Researcher: This site on a DUF6794 domain-containing protein from a Methylobacteriaceae bacterium mixes greasy leucine, methionine and aromatic side chains with charges of both signs. How can a nanobody cover the hydrophobic surface while accommodating the charges?

The target sequence: MMESEARFEIEELVEKLTPEDRKLLRDMSESELIQLHLGYGMWLRNQFRRGELPHLFKSCSARIRSEDRSFDAISTVAIREIWLHIRAAR

The starting nanobody: QVQLVESGGGLVQAGGSLRLSCAASGRSLRDYLVGWFRQAQGKEREFVATIDWSERYTYYTNSVKGRFTISRDDATNTVYLQMNSLKPEDTAIYYCAANKDERTMRVKKPEGYDYWGQGTQVTVSS

Structure prediction before any mutation:
Amino acid sequence: MMESEARFEIEELVEKLTPEDRKLLRDMSESELIQLHLGYGMWLRNQFRRGELPHLFKSCSARIRSEDRSFDAISTVAIREIWLHIRAAR
Amino acid sequence: QVQLVESGGGLVQAGGSLRLSCAASGRSLRDYLVGWFRQAQGKEREFVATIDWSERYTYYTNSVKGRFTISRDDATNTVYLQMNSLKPEDTAIYYCAANKDERTMRVKKPEGYDYWGQGTQVTVSS
């Protein structure tokens, strides 16, 4: 699947965040993103399990550089990509 | 619907231990974020610990790291908070809270949780 479709899914996710949550995420450092592993990350993993967000799932799966292909690893990549997207849109 | 009932509170001397239980009924806590909060007299409800029931991940407020352990028992649909090396500052009403995968980024805030127990009092004497 093309990265443009994954980017669209990221944009939809970001548009559904409140302004307060967008600011929270934008202001986080990369090392703080592990805090989102609970809550939002849990929700993302469930979306992936249900076949929701298929383009983001495929794109993030392809970007994993380790042998760990778990939903944990995939959601970690997805959270980072969402975070990078929000920071780039300053 | 899930209902949460805390137990195991009481009076304990500083340095002592207690284990709190949060028994859930109505639904399995699988796929829930489950946390403990506490409220000391005159203060706002504050985060203590949380567990991702499905994945074994835990997170603790700094003041309890190394002293408190959150855990689960799938067979009894129960979450525990083992509290060791208790200090008078740990005196509070302790609340169990749960959220079923609702996109929260606020895992350390009461707003991130939809279901709450009635609380159990923990009093640590010096």
């Amino acid at each position: 699947m093309m990265e443009s479709e994954a980017r669209f899914e990221i944009e939809e996710l970001v548009e559904k965040l409140t302004p307060e949550d967008r600011k929270l995420l934008r202001d986080m450092s990369e090392s703080e993103l592990i805090q989102l592993h609970l809550g939002y990350g849990m929700w993302l993993r469930n979306q992936f399990r249900r076949g929701e967000l298929p383009h983001l799932f495929k794109s993030c799966s392809a970007r994993i550089r380790s042998e760990d292909r778990s939903f944990d690893a995939i959601s970690t990549v997805a959270i980072r990509e969402i975070w990078l997207h929000i920071r780039a849109a300053r | 619907q899930v209902q949460l009932v805390e137990s195991g509170g009481g009076l304990v001397q500083a340095g002592g231990s207690l284990r709190l239980s949060c028994a859930a009924s109505g639904r399995s806590l699988r796929d829930y974020l489950v946390g403990w909060f506490r409220q000391a007299q005159g203060k706002e409800r504050e985060f203590v610990a949380t567990i991702d029931w499905s994945e074994r991940y835990t997170y603790y407020t700094n003041s309890v790291k190394g002293r408190f352990t959150i855990s689960r028992d799938d067979a009894t649909n129960t979450v525990y908070l083992q509290m060791n090396s208790l200090k008078p500052e740990d005196t509070a009403i302790y609340y169990c809270a749960a959220n079923k995968d609702e996109r929260t980024m606020r895992v350390k805030k009461p707003e991130g949780y939809d279901y709450w127990g009635q609380g159990t009092q923990v009093t640590v004497s010096s």

Modeller: Every structure and binding outcome here is predicted, not measured. Numbering runs sequentially along each chain, without an antibody scheme. Each variant mutates the baseline, the best binder so far, and is compared with it.

Researcher: Binder Y32 grazes target M42, T104 makes a backbone-to-backbone hydrogen bond with target Y40, and R106 forms a salt bridge with target D21. Does combining Y32F, T104N and R106G sacrifice binding strength?

Modeller: Yes, predicted strength falls sharply, and no reliable pose emerges. Losing the salt bridge may contribute, but the three mutations cannot be separated. The starting design remains the baseline.

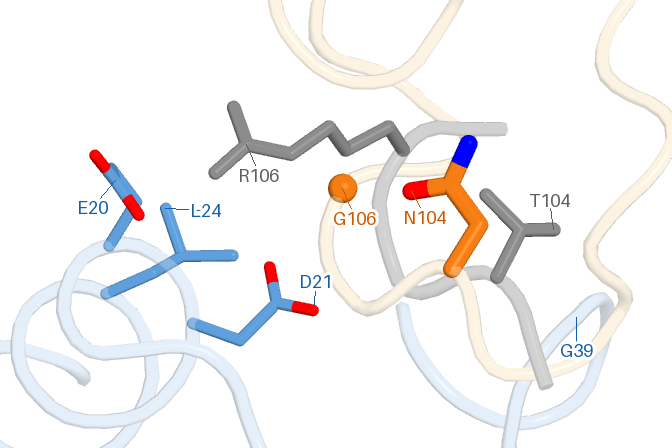
T104N and R106G near target E20, D21, L24 and G39, with old side chains gray, new ones orange and target residues blue. Here and below, any dashes link polar atoms that lie close in one sampled model; the text counts only contacts that most of the models share.

Researcher: Binder E55 pairs with target R49 but lies near the like-charged D72, while R103 rests against target K16, Y40 and W43. How do E55G, R103I and T104N affect the thermodynamic favourability of binding?

Modeller: It is predicted to go down, and the binder's placement becomes uncertain. A lost charge pair or a reshaped CDR3 loop could be responsible.

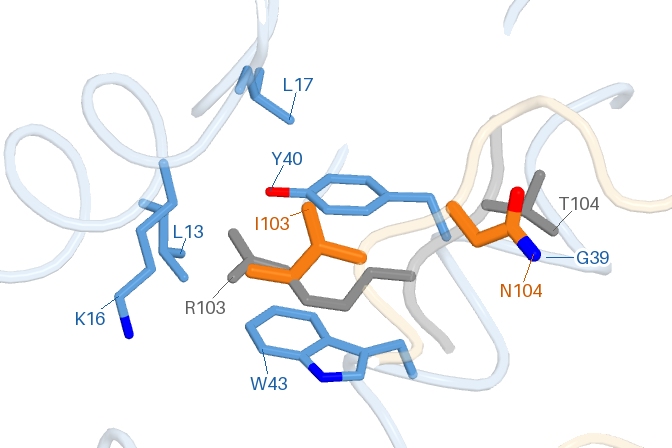
R103I and T104N near target K16, Y40 and W43.

Researcher: Binder D101 touches target M42 and W43, hydrogen-bonds to N46 and pairs with R50. Binder V107 sits against target L38. Is binding gained or reduced with D101F, R103V and V107I?

Modeller: Reduced, in the prediction, with no dependable structure to inspect. Phenylalanine cannot replace the aspartate's polar bonds, which may outweigh any added hydrophobic surface.

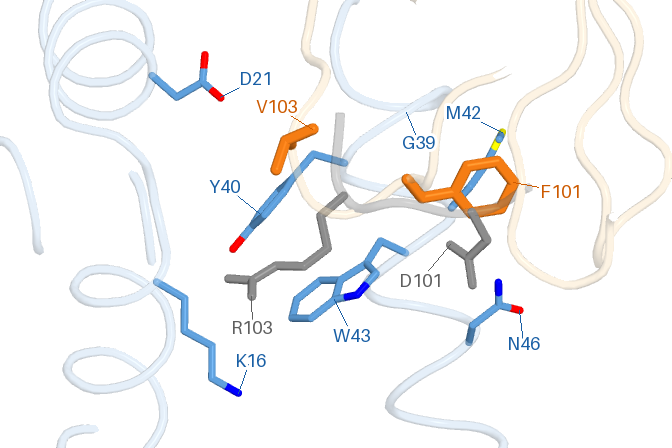
D101F and R103V near target Y40, M42, W43 and N46.

Researcher: R106E alone reverses the binder charge paired with target D21. Does it reduce binding to the target?

Modeller: Yes, computed binding drops, and the complex has no clear arrangement. Glutamate probably turns an attraction to D21 into a repulsion.

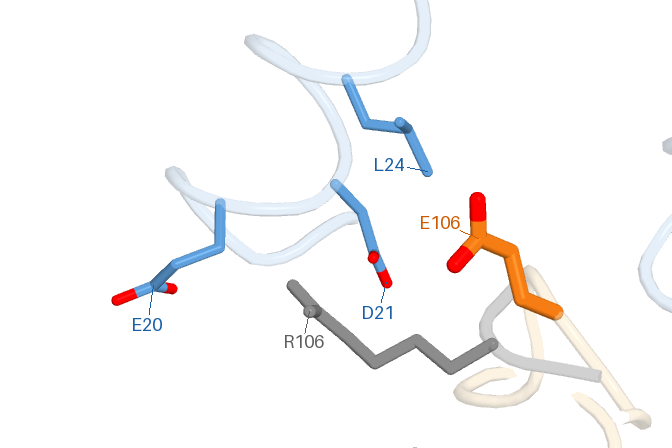
R106E beside target E20, D21 and L24.

Researcher: Binder L33 and D52 both lie against target L38 and M42, and D52 also pairs with target R45. What is the verdict on L33I, D52Y and R103K?

Modeller: Detrimental to predicted binding, with no trustworthy pose. Tyrosine removes a charge and may crowd the surface, though its effect is not isolated.

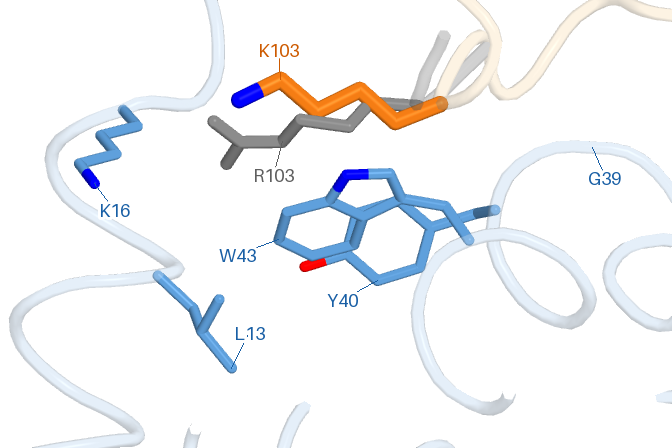
R103K near target K16, Y40 and W43.

Researcher: Binder R56 has no stable contact, M105 nestles among target L17, D21, L25, L36 and Y40, and K108 brushes target Q35. Choose one label for R56S, M105I and K108V: beneficial, detrimental or neutral.

Modeller: Beneficial, with a large predicted gain, so all three enter the baseline. I105 contacts target L17, L24, L36 and Y40, and V108 settles against Q35. Target R45 switches its salt bridge from binder D52 to E55. The less flexible isoleucine may suit this leucine-rich patch, and valine may fit Q35 more snugly, but no single mutation can take the credit.

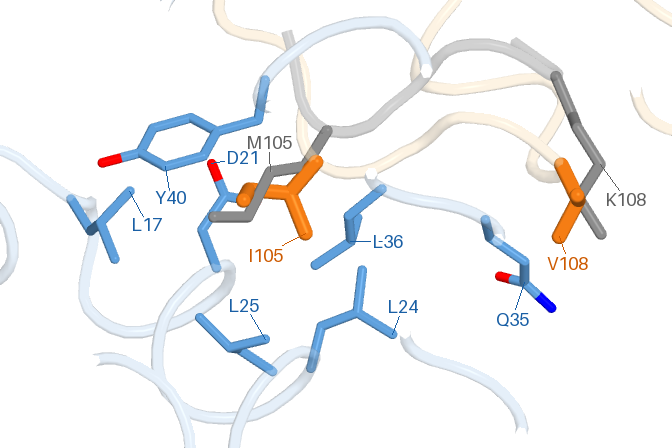
M105I and K108V among target L17, L24, Q35, L36 and Y40.

Researcher: In CDR2, S54 skims target M42. Binder Y57 lies against target H37, L38 and D72, hydrogen-bonding to the last, and Y59 meets target I34 and Q35. Do S54L, Y57M and Y59I sacrifice binding strength?

Modeller: Yes, the predicted loss is large. L54 now presses on target M42, M57 keeps H37 and D72 without the hydrogen bond, and I59 contacts Q35 and L38. The new packing apparently cannot compensate for removing both tyrosines.

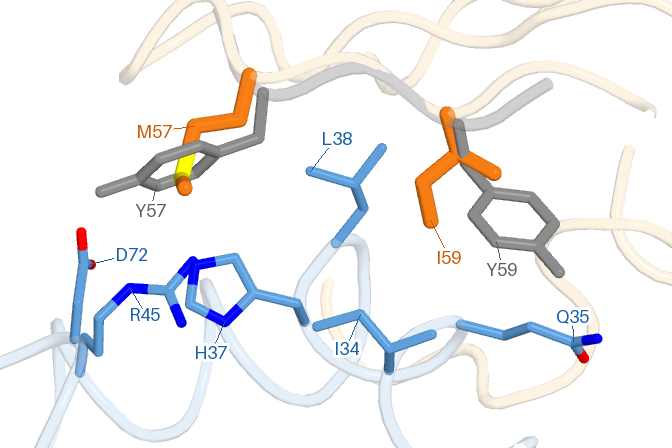
Y57M and Y59I near target I34, Q35, H37, L38 and D72.

Researcher: Binder T58 just reaches target L38, Y59 meets I34 and Q35, and R103 in this baseline leans on target W43. What happens to the favourability of binding with T58D, Y59F and R103M?

Modeller: It falls steeply in the prediction. F59 keeps only target Q35, although M103 spreads over K16, Y40 and W43, and binder I105 gains target L25. These contacts do not explain so large a loss.

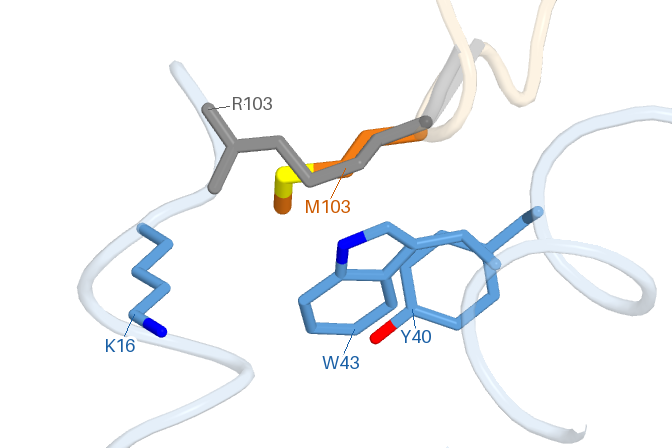
R103M beside target K16, Y40 and W43.

Researcher: Binder Y32 now has no lasting contact, T50 lightly touches target L38, and R103 rests on W43. Do Y32R, T50S and R103K gain binding or reduce it?

Modeller: They reduce modelled binding. R32 grazes target M42, S50 still brushes L38, K103 contacts Y40 and W43, and binder D52 regains its salt bridge with target R45. Nothing there clearly accounts for the decline.

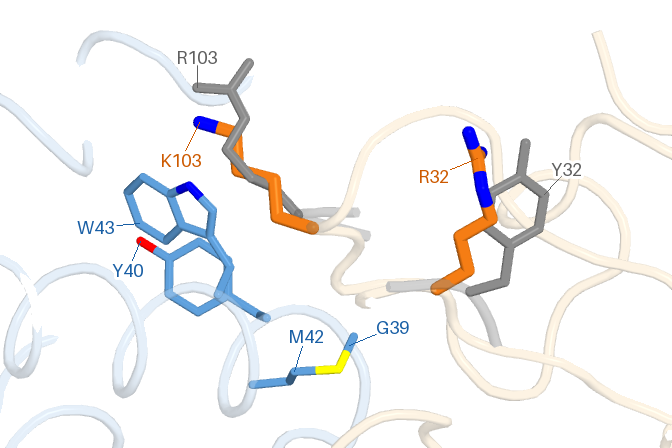
R103K and Y32R near target G39, Y40, M42 and W43.

Researcher: Binder L33 contacts target L38, D52 contacts L38 and M42, and R103 contacts W43. Do L33S, D52E and R103M reduce binding?

Modeller: Yes, predicted binding is far weaker, and the pose is unresolved. Serine may leave L38 poorly covered, and the longer glutamate may not fit beside it.

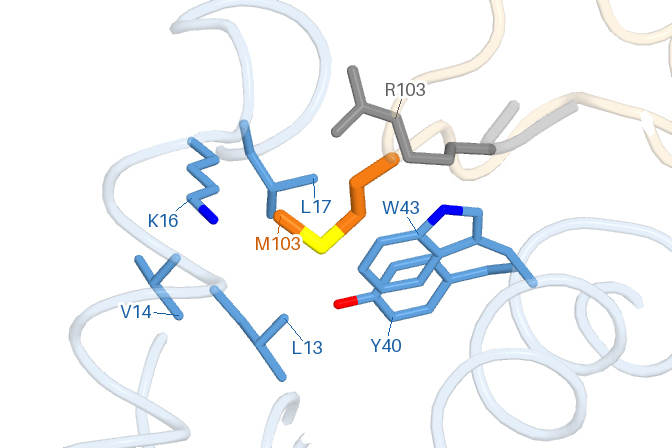
R103M near target K16, L17, Y40 and W43.

Researcher: Binder Y57 hydrogen-bonds to target D72, T104 bonds to the backbone of Y40, and I105 occupies the leucine-rich patch. Your verdict on Y57V, T104L and I105W?

Modeller: Strongly detrimental, as computed, with no credible placement. Tryptophan may be too bulky for the patch, while valine lacks the tyrosine's reach and hydroxyl.

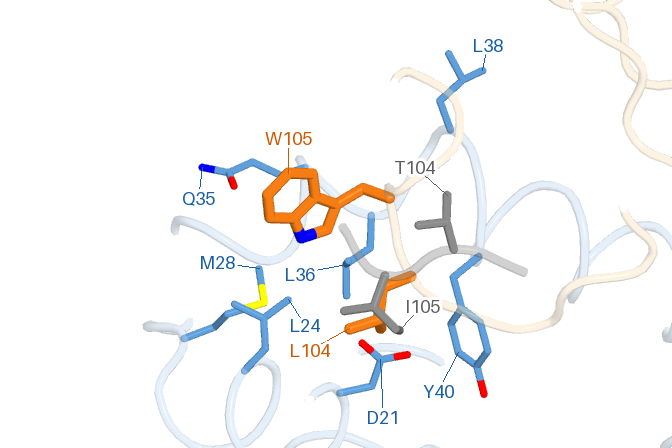
I105W and T104L near target D21, L24, L36 and Y40.

Researcher: In this baseline, R106 lies along target E20 and L24 and forms salt bridges with E20 and D21. Is R106V beneficial, detrimental or neutral?

Modeller: Detrimental, by a wide predicted margin, and no reliable pose remains. Valine introduces no repelling charge, so this lone mutation suggests that arginine's positive charge and reach matter in themselves.

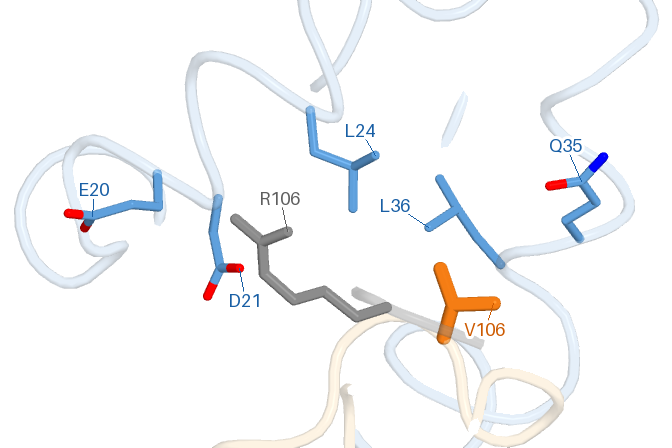
R106V near target E20, D21 and L24.

Researcher: Binder E55 pairs with target R45 and R49, R106 pairs with E20 and D21, and K109 skims target L24. Is strength sacrificed with E55D, R106Y and K109I?

Modeller: Yes, a great deal of predicted strength, and the new contacts are uncertain. The result fits the other replacements of R106, though the shorter aspartate might also struggle to reach the target's arginines.

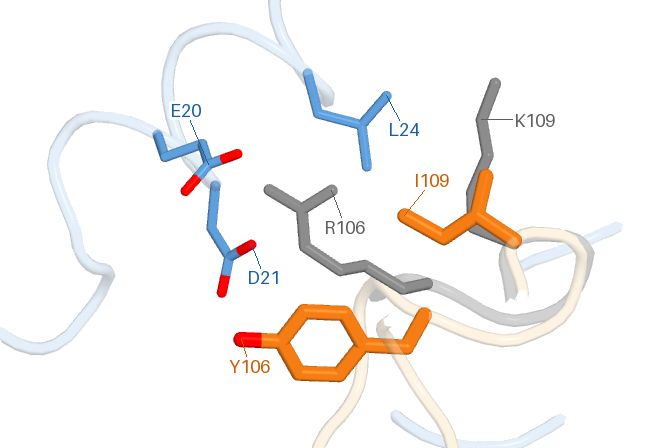
R106Y and K109I, overlaid on the baseline's pose, near target E20, D21 and L24.

Researcher: Binder V107 rests on target L38. How does V107M affect the thermodynamic favourability of binding?

Modeller: It is computed to go down sharply. Yet methionine touches target Q35, L36 and L38, and binder Y57 gains contact with target R45. The contacts alone give no explanation; perhaps a long, flexible chain fits poorly where compact valine sits comfortably.

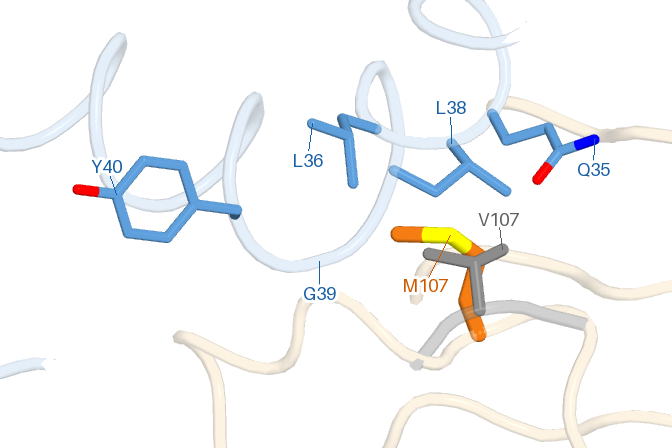
V107M beside target Q35, L36 and L38.

Researcher: Binder Y57 covers target H37, L38 and D72 and hydrogen-bonds to D72. Is binding gained or reduced with Y57M alone?

Modeller: Reduced, according to the prediction. Methionine keeps L38 and D72 but loses H37 and the hydrogen bond, suggesting that the ring, its hydroxyl or both are useful here.

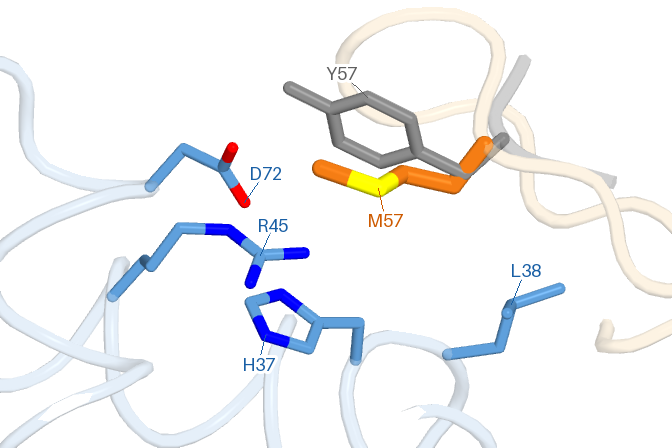
Y57M beside target H37, L38, R45 and D72.

Researcher: E55D, R103Q and R106S alter the binder's partners for target R45 and R49, for W43, and for E20 and D21, respectively. Do they reduce binding?

Modeller: Yes, expected binding drops greatly, without a well-defined complex. Removing R106 is again a plausible cause, though the other mutations may add to it.

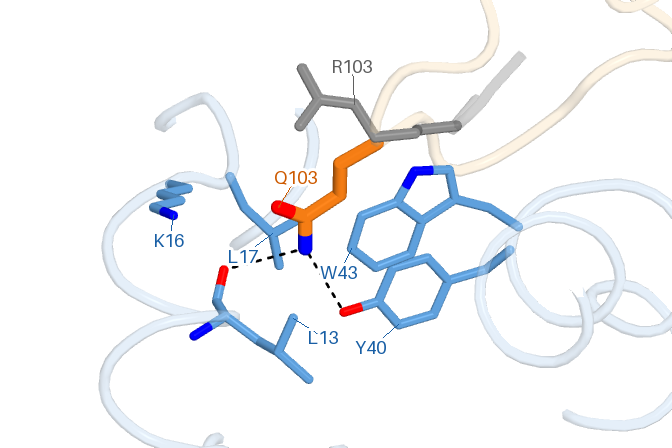
R103Q near target K16, Y40 and W43.

Researcher: Binder K100, in CDR3, makes no consistent contact with the target. Verdict on K100S?

Modeller: Beneficial for predicted binding, so it joins the baseline. Serine has no consistent contact either, but binder V107 now also meets target Q35, and K109 settles on target L24. The effect is probably indirect, perhaps letting the loop seat better.

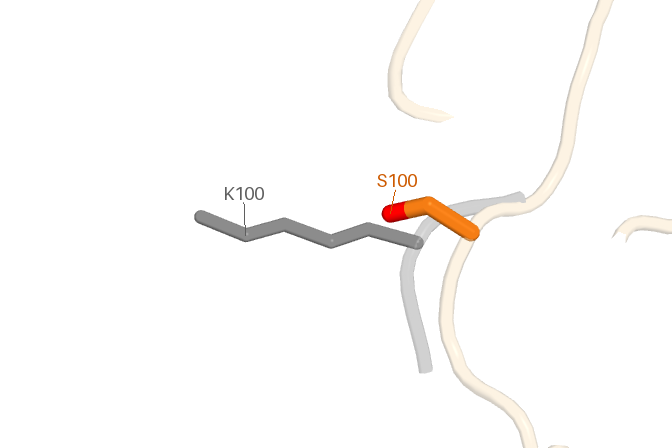
K100S, with no target residue near enough to be drawn.

Researcher: Binder I105 now sits among target D21, L24, L36 and Y40. Which label fits I105H: beneficial, detrimental or neutral?

Modeller: Detrimental, with a large predicted loss and no convincing pose. A flat, polar ring probably matches this mostly hydrophobic patch less well than an aliphatic chain.

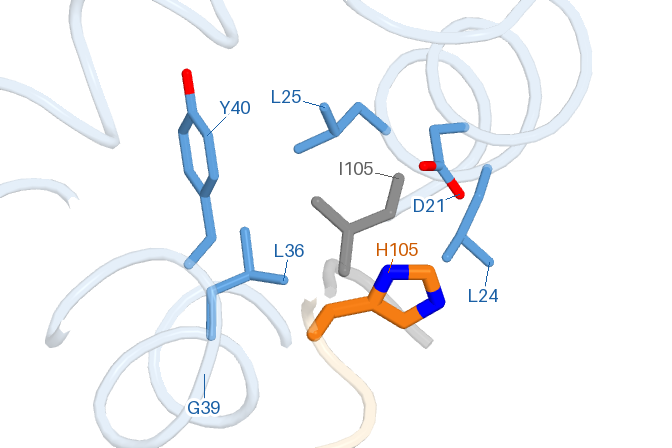
I105H among target D21, L24, L25, L36 and Y40.

Researcher: Binder L33 and D52 share target L38, D52 also touches M42, and I105 sits in that same patch. Do L33Q, D52E and I105T sacrifice binding strength?

Modeller: Yes, modelled strength falls heavily, and the binder cannot be placed with confidence. Making two hydrophobic contacts more polar is a likely cause, although D52E may contribute.

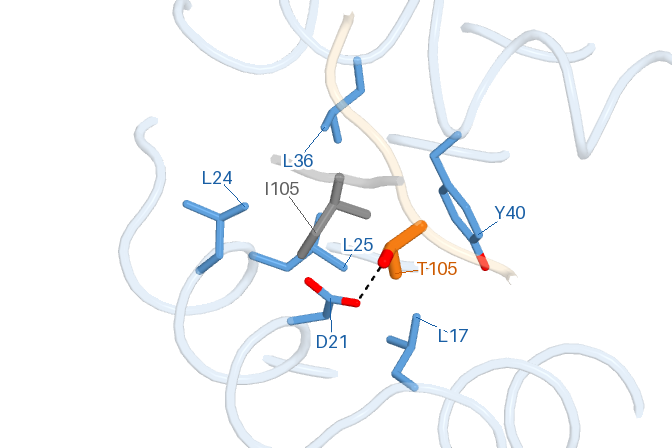
I105T among target L17, L24, L25, L36 and Y40.

Researcher: Which design comes out best overall?

Modeller: The one carrying R56S, K100S, M105I and K108V. It is predicted to bind far better than the start, with a confidently modelled interface.

Its sequence: QVQLVESGGGLVQAGGSLRLSCAASGRSLRDYLVGWFRQAQGKEREFVATIDWSESYTYYTNSVKGRFTISRDDATNTVYLQMNSLKPEDTAIYYCAANSDERTIRVVKPEGYDYWGQGTQVTVSS

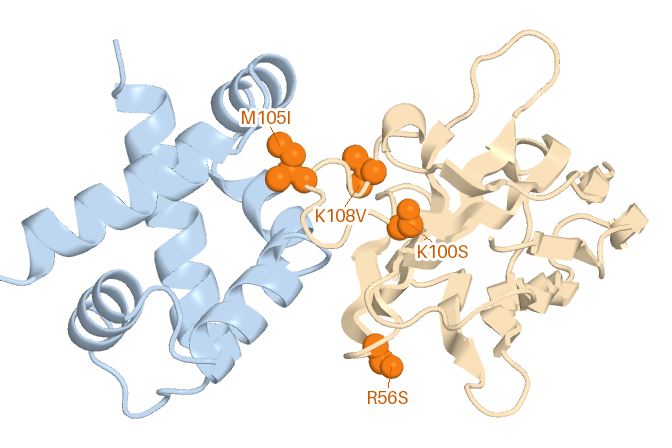
The final complex, with the target pale blue, the binder pale orange and side chains that differ from the start as orange spheres.

Researcher: What does this target want from a binder?

Modeller: The predictions favour a CDR3 that combines compact hydrophobic side chains with a well-placed positive charge. Single mutations give the clearest support to I105 against target L24, L36 and Y40, R106 paired with target D21, and V107 against target L38 and Q35. They also favour tyrosine at binder position 57, hydrogen-bonded to target D72, and serine over lysine at 100, away from direct contact.

Other roles are less certain because those positions change only in combination. Binder L33 and D52 cover target L38, E55 pairs with target R45 and R49, Y59 and V108 meet target Q35, R103 rests on target W43, and T104 bonds to the backbone of target Y40.

The predictions argue against replacing the arginine at 106, putting polar or bulky residues at 105, lengthening 107 or giving up the tyrosine at 57. Extra contact alone is a poor guide, since variants that touch more of this target can still be predicted to bind much less well.